Interviewer: Which surface of the target, a phage gp6-like head-tail connector protein, does this nanobody cover?

Designer: A patch of helices with a neighboring strand and loops, partly hydrophobic and partly polar or charged. The structures and binding effects we discuss are all inferred by computation, and none is observed.

Interviewer: The target sequence is: MIDLSTVKQHCNIEIDFTDDDNLLNIYMKMAAQYVSNVTRRNLYYSTEDEDYKNDPQSLLVDELIIGAMLQLIGHWYENREAINIGNAASEIPITTNMLLQPYIIYGV

The starting nanobody is: QVQLVESGGGLVQAGGSLRLSCAASGRTFSSGVMAWFRQAPGKEREFVAAVSWDGSTEYADSVKGRFTISRDNAKNTVFLQMNSLKPEDTAVYYCAADRFVLDLSSEIGYDYWGQGTQVTVSS

Predicted structure:
């Protein structure tokens, strides 16, 4: 599980600085959805989940997926002023997409 | 569709106990987080307790030692045992759940919410 302290460390935010905690929560949900959309898979933290066991398109959150999610959160946090004023968000880092490529299920 | 349904609320005397239940359907949360929040009249909704898939728990300071959260993953259900109830515990109690919750105590991390169950503690 990705926790708040790990995200703050990745974003160079002091642990006791809480002003952006709600934004980081939103970015976490966005990262999970982005990975789910790109891979065409549903994400799970645990193989013991019954939906995981019954889902042919499941994706277990392993270290590479954690890395991709942290890169997304860090990217959005670094660019938060551009996003907030309506400028086009900068492109997702190429390394993030490279991490996700092996997990993609291509549909018909 | 995902549904969370709370039950077990009611009227109780100060010092008494209640046990709340929340059953989830349409999606399992055994790989995620299930939580309780509450909202007293005229106040903002506040965190009460949460339990993660790995068994870790978090409690608001105001309920530590009096409330116990637990879950039954086979029934996709979370419970809140409320002991030593006080009039200030009077609120609508909401069940919340999601799979990717960064801060367990923040309601922003939860997309799925129940309709709430009323708990009233009389003096």
């Amino acid at each position: 599980m990705i926790d708040l302290s790990t995200v703050k460390q990745h974003c160079n935010i002091e642990i006791d600085f809480t002003d952006d905690d709600n934004l980081l929560n939103i970015y976490m949900k966005m990262a999970a959805q982005y990975v789910s959309n790109v891979t065409r898979r549903n994400l799970y933290y645990s193989t013991e989940d019954e939906d995981y066991k019954n889902d042919p398109q499941s994706l277990l959150v392993d270290e590479l997926i954690i890395g991709a999610m942290l890169q997304l959160i860090g990217h959005w946090y670094e660019n938060r002023e551009a996003i907030n004023i309506g400028n086009a968000a900068s492109e997702i880092p190429i390394t993030t997409n490279m991490l996700l490529q092996p997990y993609i299920i291509y549909g018909v | 569709q995902v549904q969370l349904v709370e039950s077990g609320g009611g009227l109780v005397q100060a010092g008494g106990s209640l046990r709340l239940s929340c059953a989830a359907s349409g999606r399992t949360f055994s790989s995620g987080v299930m939580a309780w929040f509450r909202q007293a009249p005229g106040k903002e909704r506040e965190f009460v307790a949460a339990v993660s898939w790995d068994g870790s728990t978090e409690y608001a300071d105001s309920v530590k030692g009096r409330f116990t959260i637990s879950r039954d993953n086979a029934k996709n259900t979370v419970f809140l045992q409320m002991n030593s109830l006080k009039p200030e515990d009077t609120a609508v109690y909401y069940c919340a759940a999601d799979r990717f919750v960064l801060d367990l105590s923040s309601e922003i991390g939860y997309d799925y919410w129940g309709q709430g169950t009323q708990v009233t503690v009389s003096s």

With each chain numbered sequentially, how do they meet?

Designer: The binder's CDR1 faces the target's acidic Asp49 and Asp51, and CDR2 lies against Met1, Tyr45 and Ser46. CDR3 spreads over the helical surface around Asn25, Met28 and Lys29. Mutations are always in the binder, and the partners I name for them belong to the target.

Interviewer: What about Phe100Leu with Asp111Ser, both in CDR3?

Designer: Phe100 nestles among the target's Met28, Ala32, Leu43, Tyr45 and Val61, while Asp111 forms a salt bridge with Lys29. Computed binding goes down. Leucine gains a backbone hydrogen bond to Lys29 but loses Ala32, Leu43 and Val61, and serine gives up the salt bridge. Either poorer filling or the missing charge could be responsible.

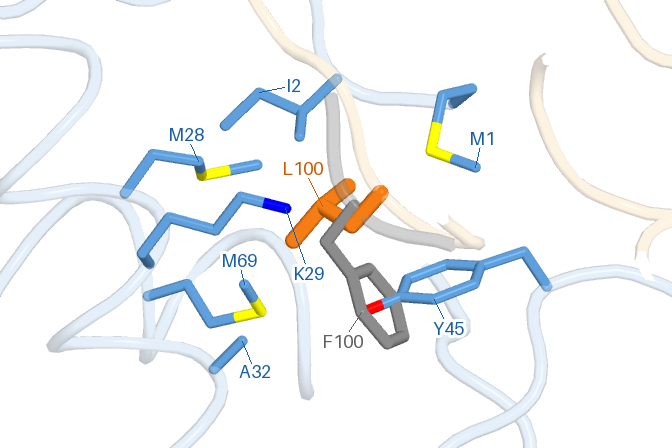
Phe100Leu near the target's Met28, Ala32 and Tyr45, with the old side chain gray, the new one orange and target residues blue. Each close-up shows one of several predicted models, with close polar atoms joined by dashes; a bond that most other predictions lack is treated as absent in the text.

Interviewer: And Phe29Ile with Ser106Asn?

Designer: Phe29 in CDR1 only grazes the target's Asp49, and Ser106 in CDR3 hydrogen bonds to Asn22. Predicted binding is essentially unchanged. Isoleucine has no lasting contact, while asparagine keeps the bond, as another polar side chain plausibly would. The binder's Arg27 picks up Tyr44 and Asp51, without evident net benefit. The starting design remains the running best.

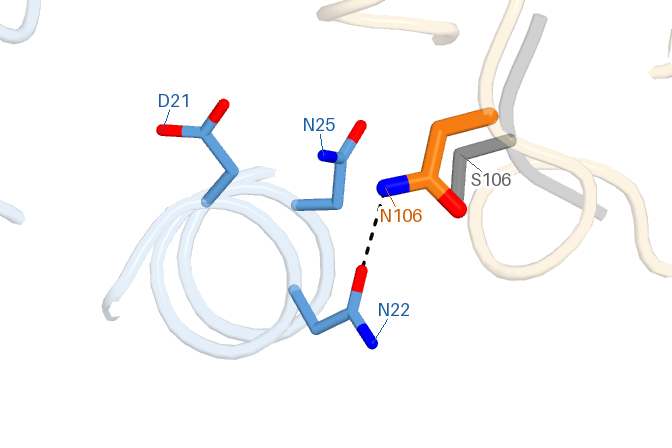
Ser106Asn beside the target's Asp21, Asn22 and Asn25.

Interviewer: How do Thr28Ser and Phe100Tyr fare?

Designer: Thr28 in CDR1 hydrogen bonds to the target's Asp49 and Asp51, and Phe100 fills the hydrophobic pocket. The pair is a large predicted loss, and no reliable binding arrangement emerges. Removing threonine's methyl might loosen CDR1, or tyrosine's hydroxyl might fit the pocket badly.

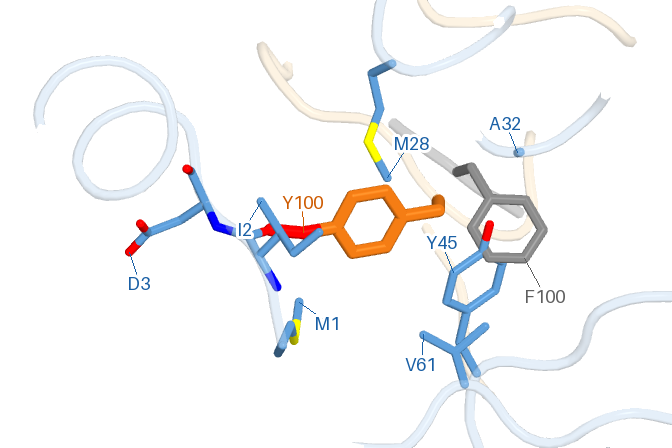
Phe100Tyr among the target's Met28, Ala32, Tyr45 and Val61.

Interviewer: What if Phe100Tyr comes with Asp103Asn?

Designer: Phe100 is in its pocket, while Asp103, also in CDR3, bonds through its backbone to the target's Asn25 and sits near the like-charged Asp21. This candidate is predicted to be harmful. Asparagine keeps the bond and removes the charge, but tyrosine retains only Met28 and Ala32. I suspect the hydroxyl keeps the ring from seating fully.

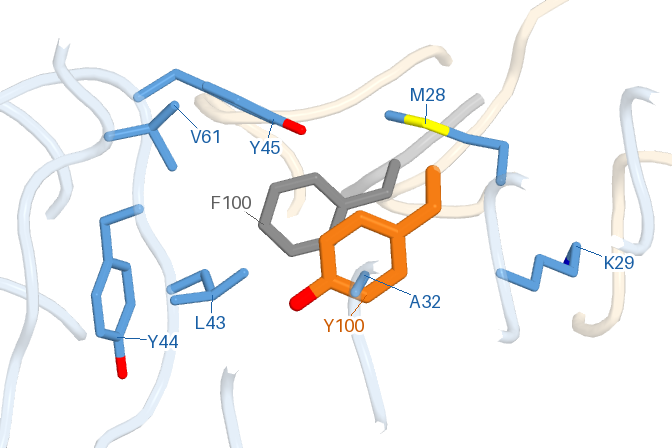
Phe100Tyr with the target's Met28, Ala32, Leu43, Tyr45 and Val61.

Interviewer: What happens with Trp53Arg and Phe100Leu?

Designer: Trp53 in CDR2 rests against the target's Met1, Tyr45 and Ser46, and Phe100 spans the pocket from Met28 to Val61. Predicted binding is reduced. Arginine merely brushes Ser46, and leucine reaches Ile2 but again misses Ala32, Leu43 and Val61. Both sites lose a flat aromatic surface, which may explain it.

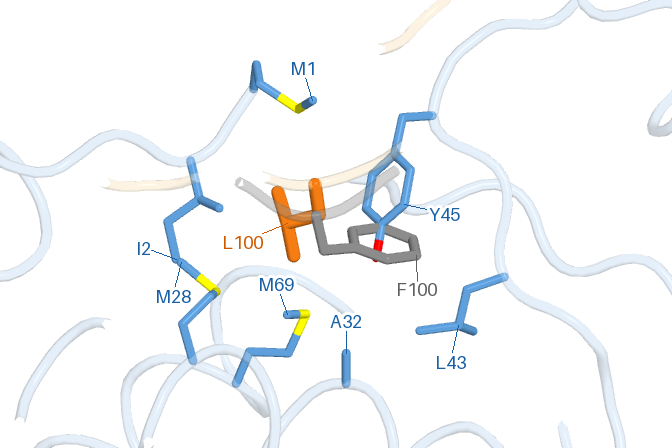
Phe100Leu near the target's Ile2, Met28, Ala32, Leu43 and Tyr45.

Interviewer: Take Thr28Lys with Gly109Gln.

Designer: Thr28 bonds to the target's Asp49 and Asp51, and Gly109 in CDR3 hardly meets Lys29. Computed binding goes down sharply, leaving the nanobody without a trustworthy placement. Lysine cannot copy threonine's short hydroxyl bonds, and replacing glycine may restrict the loop's shape. Either could matter.

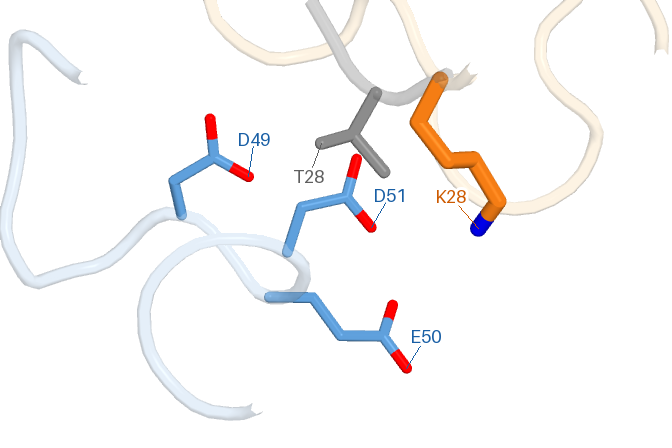
Thr28Lys beside the target's Asp49, Glu50 and Asp51.

Interviewer: How about Trp53Phe with Ile108Thr?

Designer: Trp53 covers the target's Met1, Tyr45 and Ser46, and Ile108 in CDR3 leans on Asn22. Together they give a predicted gain and become the running best. Phenylalanine keeps the same partners with a smaller ring. Threonine adds hydrogen bonds to Asn22 and Asn25, and the binder's Ser106 now reaches Asn25 too. A hydroxyl probably suits these amides, though neither mutation can be credited alone.

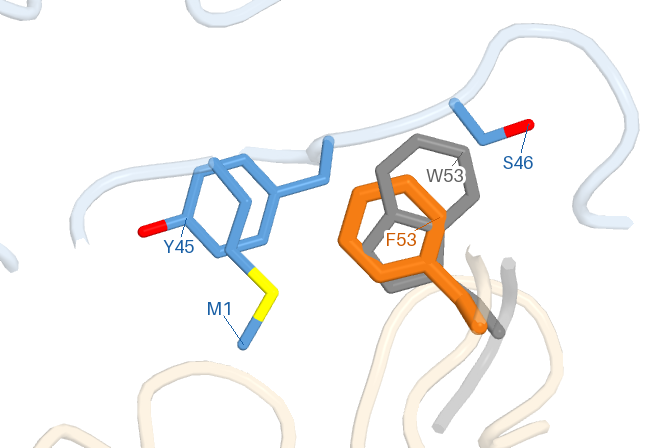
Trp53Phe against the target's Met1, Tyr45 and Ser46.

Interviewer: On that new background, what do Ser30Asp and Arg99Glu do?

Designer: Ser30 in CDR1 skims the target's Glu48, Asp49 and Glu50. Arg99 in CDR3 lies against Tyr44 and forms a salt bridge with Asp51. The mutations are predicted to destabilize the complex severely, and its geometry becomes uncertain. Repulsion is the likely reason, since both put negative charge beside an acidic stretch.

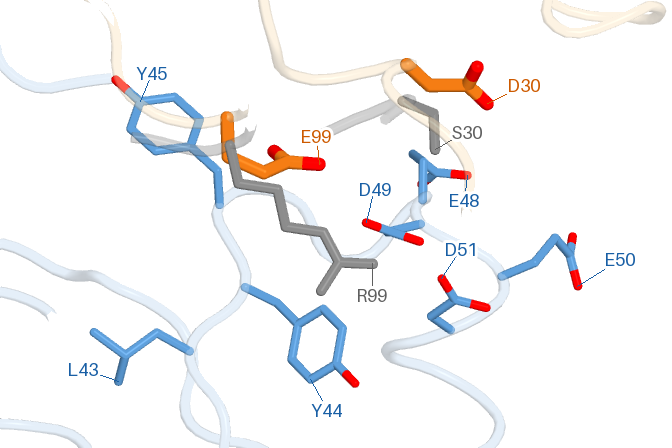
Arg99Glu and Ser30Asp near the target's Tyr44, Glu48, Asp49, Glu50 and Asp51.

Interviewer: And Ser31Leu with Phe100Tyr?

Designer: Ser31 in CDR1 sits close to the target's Ser46 and bonds to Asp49 through side chain and backbone, while Phe100 occupies the pocket. The predicted loss is large, with no dependable fit. Leucine removes a hydroxyl and adds bulk beside a carboxylate, which may compound tyrosine's suspected mismatch.

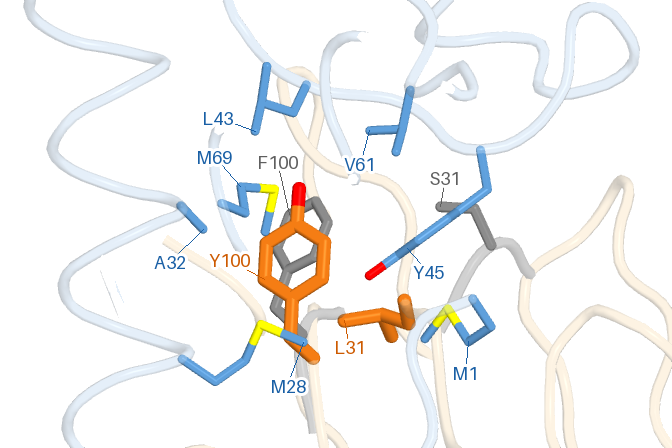
Phe100Tyr and Ser31Leu, with the target's Met28, Ala32, Leu43, Tyr45 and Val61.

Interviewer: What about Ser30Glu with Asp54Leu?

Designer: Ser30 is at the edge of the target's acidic stretch, and Asp54 in CDR2 has no stable partner. Predicted binding is greatly reduced, and the nanobody's position is unresolved. Lost contacts hardly explain that. Glutamate may be repelled, as aspartate may be at this position, but an effect of leucine on CDR2 is also possible.

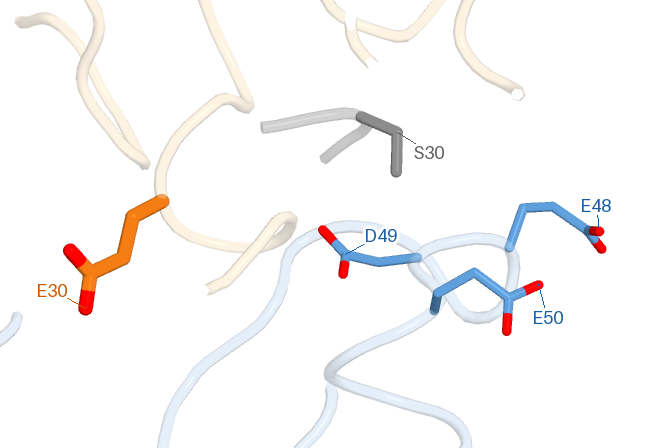
Ser30Glu, laid onto the earlier design's pose, beside the target's Glu48, Asp49 and Glu50.

Interviewer: What does Leu102Val do on its own?

Designer: Leu102 in CDR3 tucks among the target's Ile2, Asp3, Leu4, Val7, Leu24, Asn25 and Met28. Predicted binding is improved, and this becomes the running best. Valine keeps those neighbors and adds backbone hydrogen bonds to Leu4 and Asn25, although the binder loses its bonds from Ser106 to Asn25 and from Thr108 to Asn22. The shorter hydrophobic side chain probably lets the backbone settle closer.

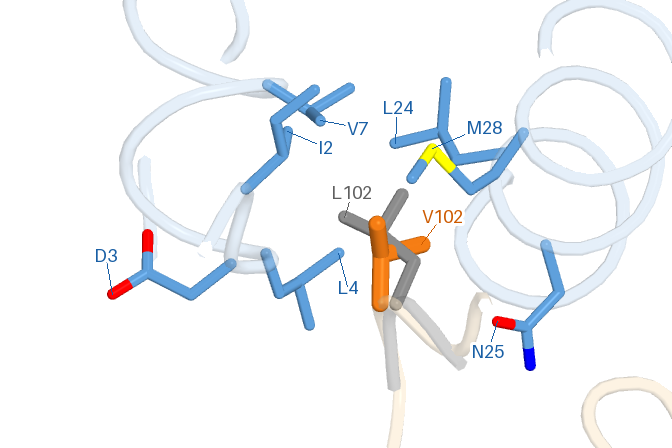
Leu102Val among the target's Ile2, Leu4, Val7, Leu24, Asn25 and Met28.

Interviewer: With valine in place, how do Ser106Ala and Tyr110Arg fare?

Designer: In CDR3, Ser106 bonds to the target's Asn22, and Tyr110 makes only glancing contact with Lys29. This candidate is predicted to be very harmful, and it yields no convincing complex. Alanine cannot make the side-chain bond, and arginine brings positive charge toward a lysine. Their shares cannot be separated.

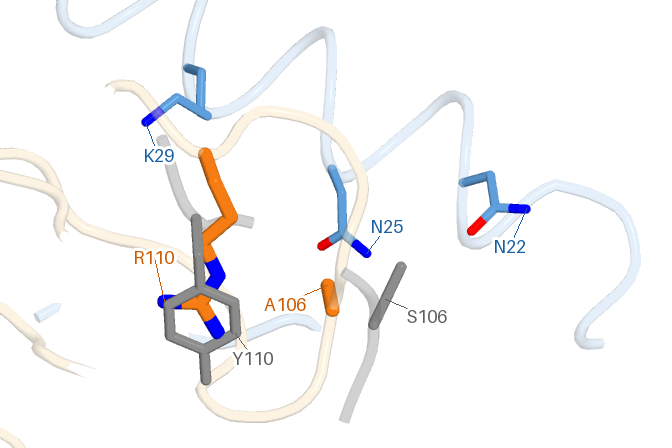
Ser106Ala and Tyr110Arg near the target's Asn22, Asn25 and Lys29.

Interviewer: What about Thr28Lys alone?

Designer: Thr28 holds the target's Asp49 and Asp51 through a network of hydrogen bonds. Computed binding goes down. Lysine lies along Glu50 and Asp51 and keeps a backbone bond to Asp51, but the side-chain bonds vanish, as does the backbone bond from the binder's Ser31 to Asp49. A well-placed hydroxyl seems to count for more here than an opposite charge.

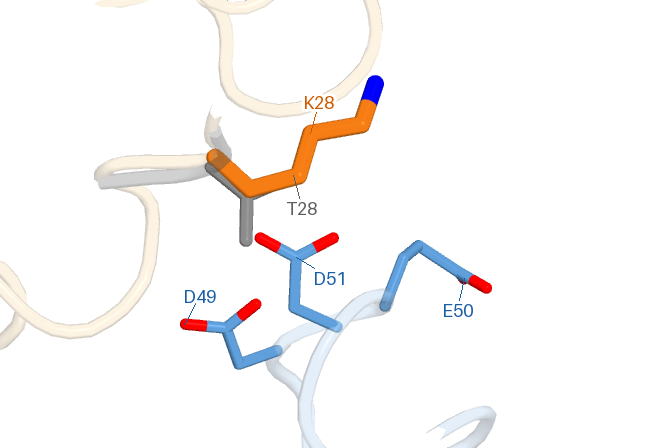
Thr28Lys with the target's Asp49, Glu50 and Asp51.

Interviewer: And Phe53Arg with Asp103Asn?

Designer: Phe53 rests on the target's Met1, Tyr45 and Ser46. Asp103 now touches Leu4 and Asp21, still bonding to Asn25. The result is a predicted loss. Arginine scarcely engages the surface, asparagine lets go of Leu4, and the binder's Ser31 and Ser52 lose contacts. Losing the ring may outweigh any relief from neutralizing Asp103.

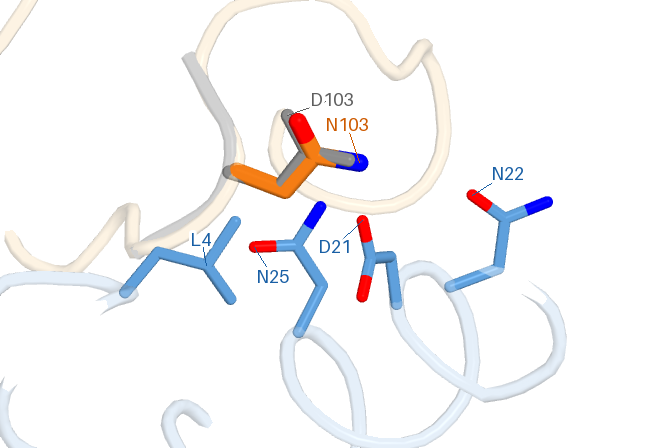
Asp103Asn near the target's Leu4, Asp21, Asn22 and Asn25.

Interviewer: How about Phe100Glu with Thr108Arg?

Designer: Phe100 fills the pocket, while Thr108 touches the target's Asn22 and bonds to Asn25 and Lys29. These mutations are predicted to destabilize the complex greatly, with no clear docking arrangement left. Burying a carboxylate among hydrophobic groups is probably costly, and arginine may be crowded or repelled near Lys29.

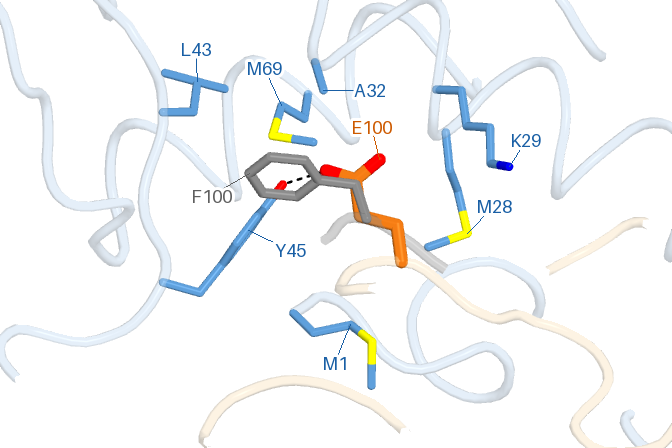
Phe100Glu among the target's Met28, Lys29, Ala32, Leu43 and Tyr45.

Interviewer: What do Val102Glu and Asp111Glu do?

Designer: Val102 sits in the hollow lined by the target's Ile2, Val7, Leu24 and Met28, and Asp111 pairs with Lys29. Predicted binding is heavily reduced, and no binding mode is credible. Position 111 keeps its charge, so I suspect mainly the acid in that greasy hollow, though the pair cannot prove it.

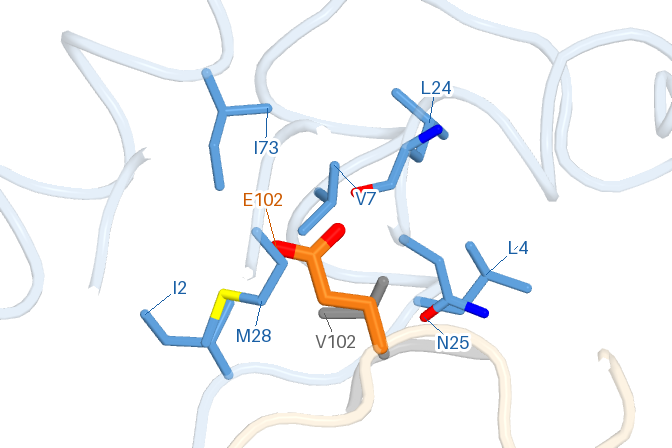
Val102Glu, laid onto the earlier design's pose, among the target's Ile2, Val7, Leu24 and Met28.

Interviewer: And Ser52Gly with Asp103Ser?

Designer: Ser52 in CDR2 touches the target's Met1. Asp103 contacts Leu4, bonds to Asn25 and lies near the negative Asp21. The pair is predicted to be helpful and is carried forward. Glycine largely releases Met1, while serine keeps aspartate's contacts without the charge. The binder's Val102 loses Asp3 and Leu4, and Thr108 trades its Asn25 bond for one to Asn22's backbone. Less repulsion is a plausible reason, but both asparagine candidates also remove that charge and show predicted losses, so serine's small size or the partner mutations may matter.

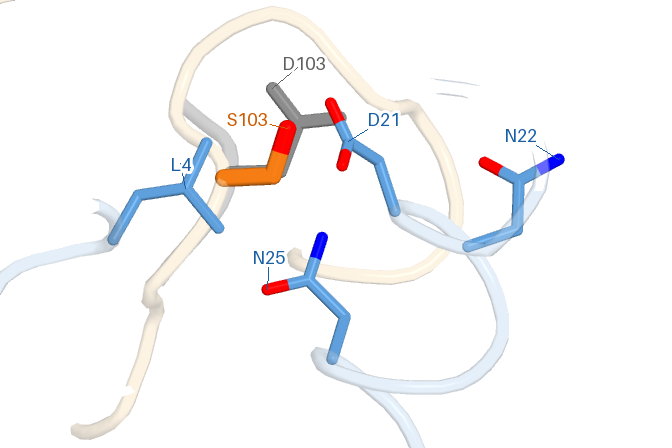
Asp103Ser beside the target's Leu4, Asp21, Asn22 and Asn25.

Interviewer: Which design comes out best overall?

Designer: The one carrying Ser52Gly, Trp53Phe, Leu102Val, Asp103Ser and Ile108Thr. Its predicted binding is greatly improved over the start, and its interface is modelled with confidence.

Its sequence is: QVQLVESGGGLVQAGGSLRLSCAASGRTFSSGVMAWFRQAPGKEREFVAAVGFDGSTEYADSVKGRFTISRDNAKNTVFLQMNSLKPEDTAVYYCAADRFVVSLSSETGYDYWGQGTQVTVSS

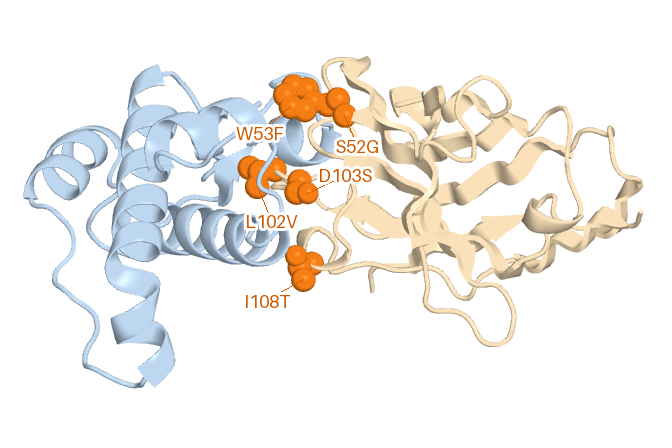
The whole final complex, with the target pale blue, the binder pale orange and side chains that differ from the start as orange spheres.

Interviewer: So what does this target want from a binder?

Designer: The predictions favor hydrophobic side chains of the right shape: phenylalanine at binder position 100 for the pocket around the target's Met28, Leu43 and Val61, compact valine at 102 beside Ile2 and Leu24, and an aromatic ring at 53 over Met1 and Tyr45.

Around these they favor small polar groups. The binder's Thr28 and Ser31 hold the target's acidic stretch, while Ser103, Ser106 and Thr108 line the helical surface at Asn22 and Asn25. The binder's Arg99 pairs with the target's Asp51, and its Asp98 and Asp111 with Lys29.

They disfavor lysine at binder position 28. Less certainly, because the mutations come in pairs, they argue against leucine or tyrosine at 100, arginine at 53, acids in either hydrophobic pocket, negative charge at 30 or 99, and added positive charge near the target's Lys29.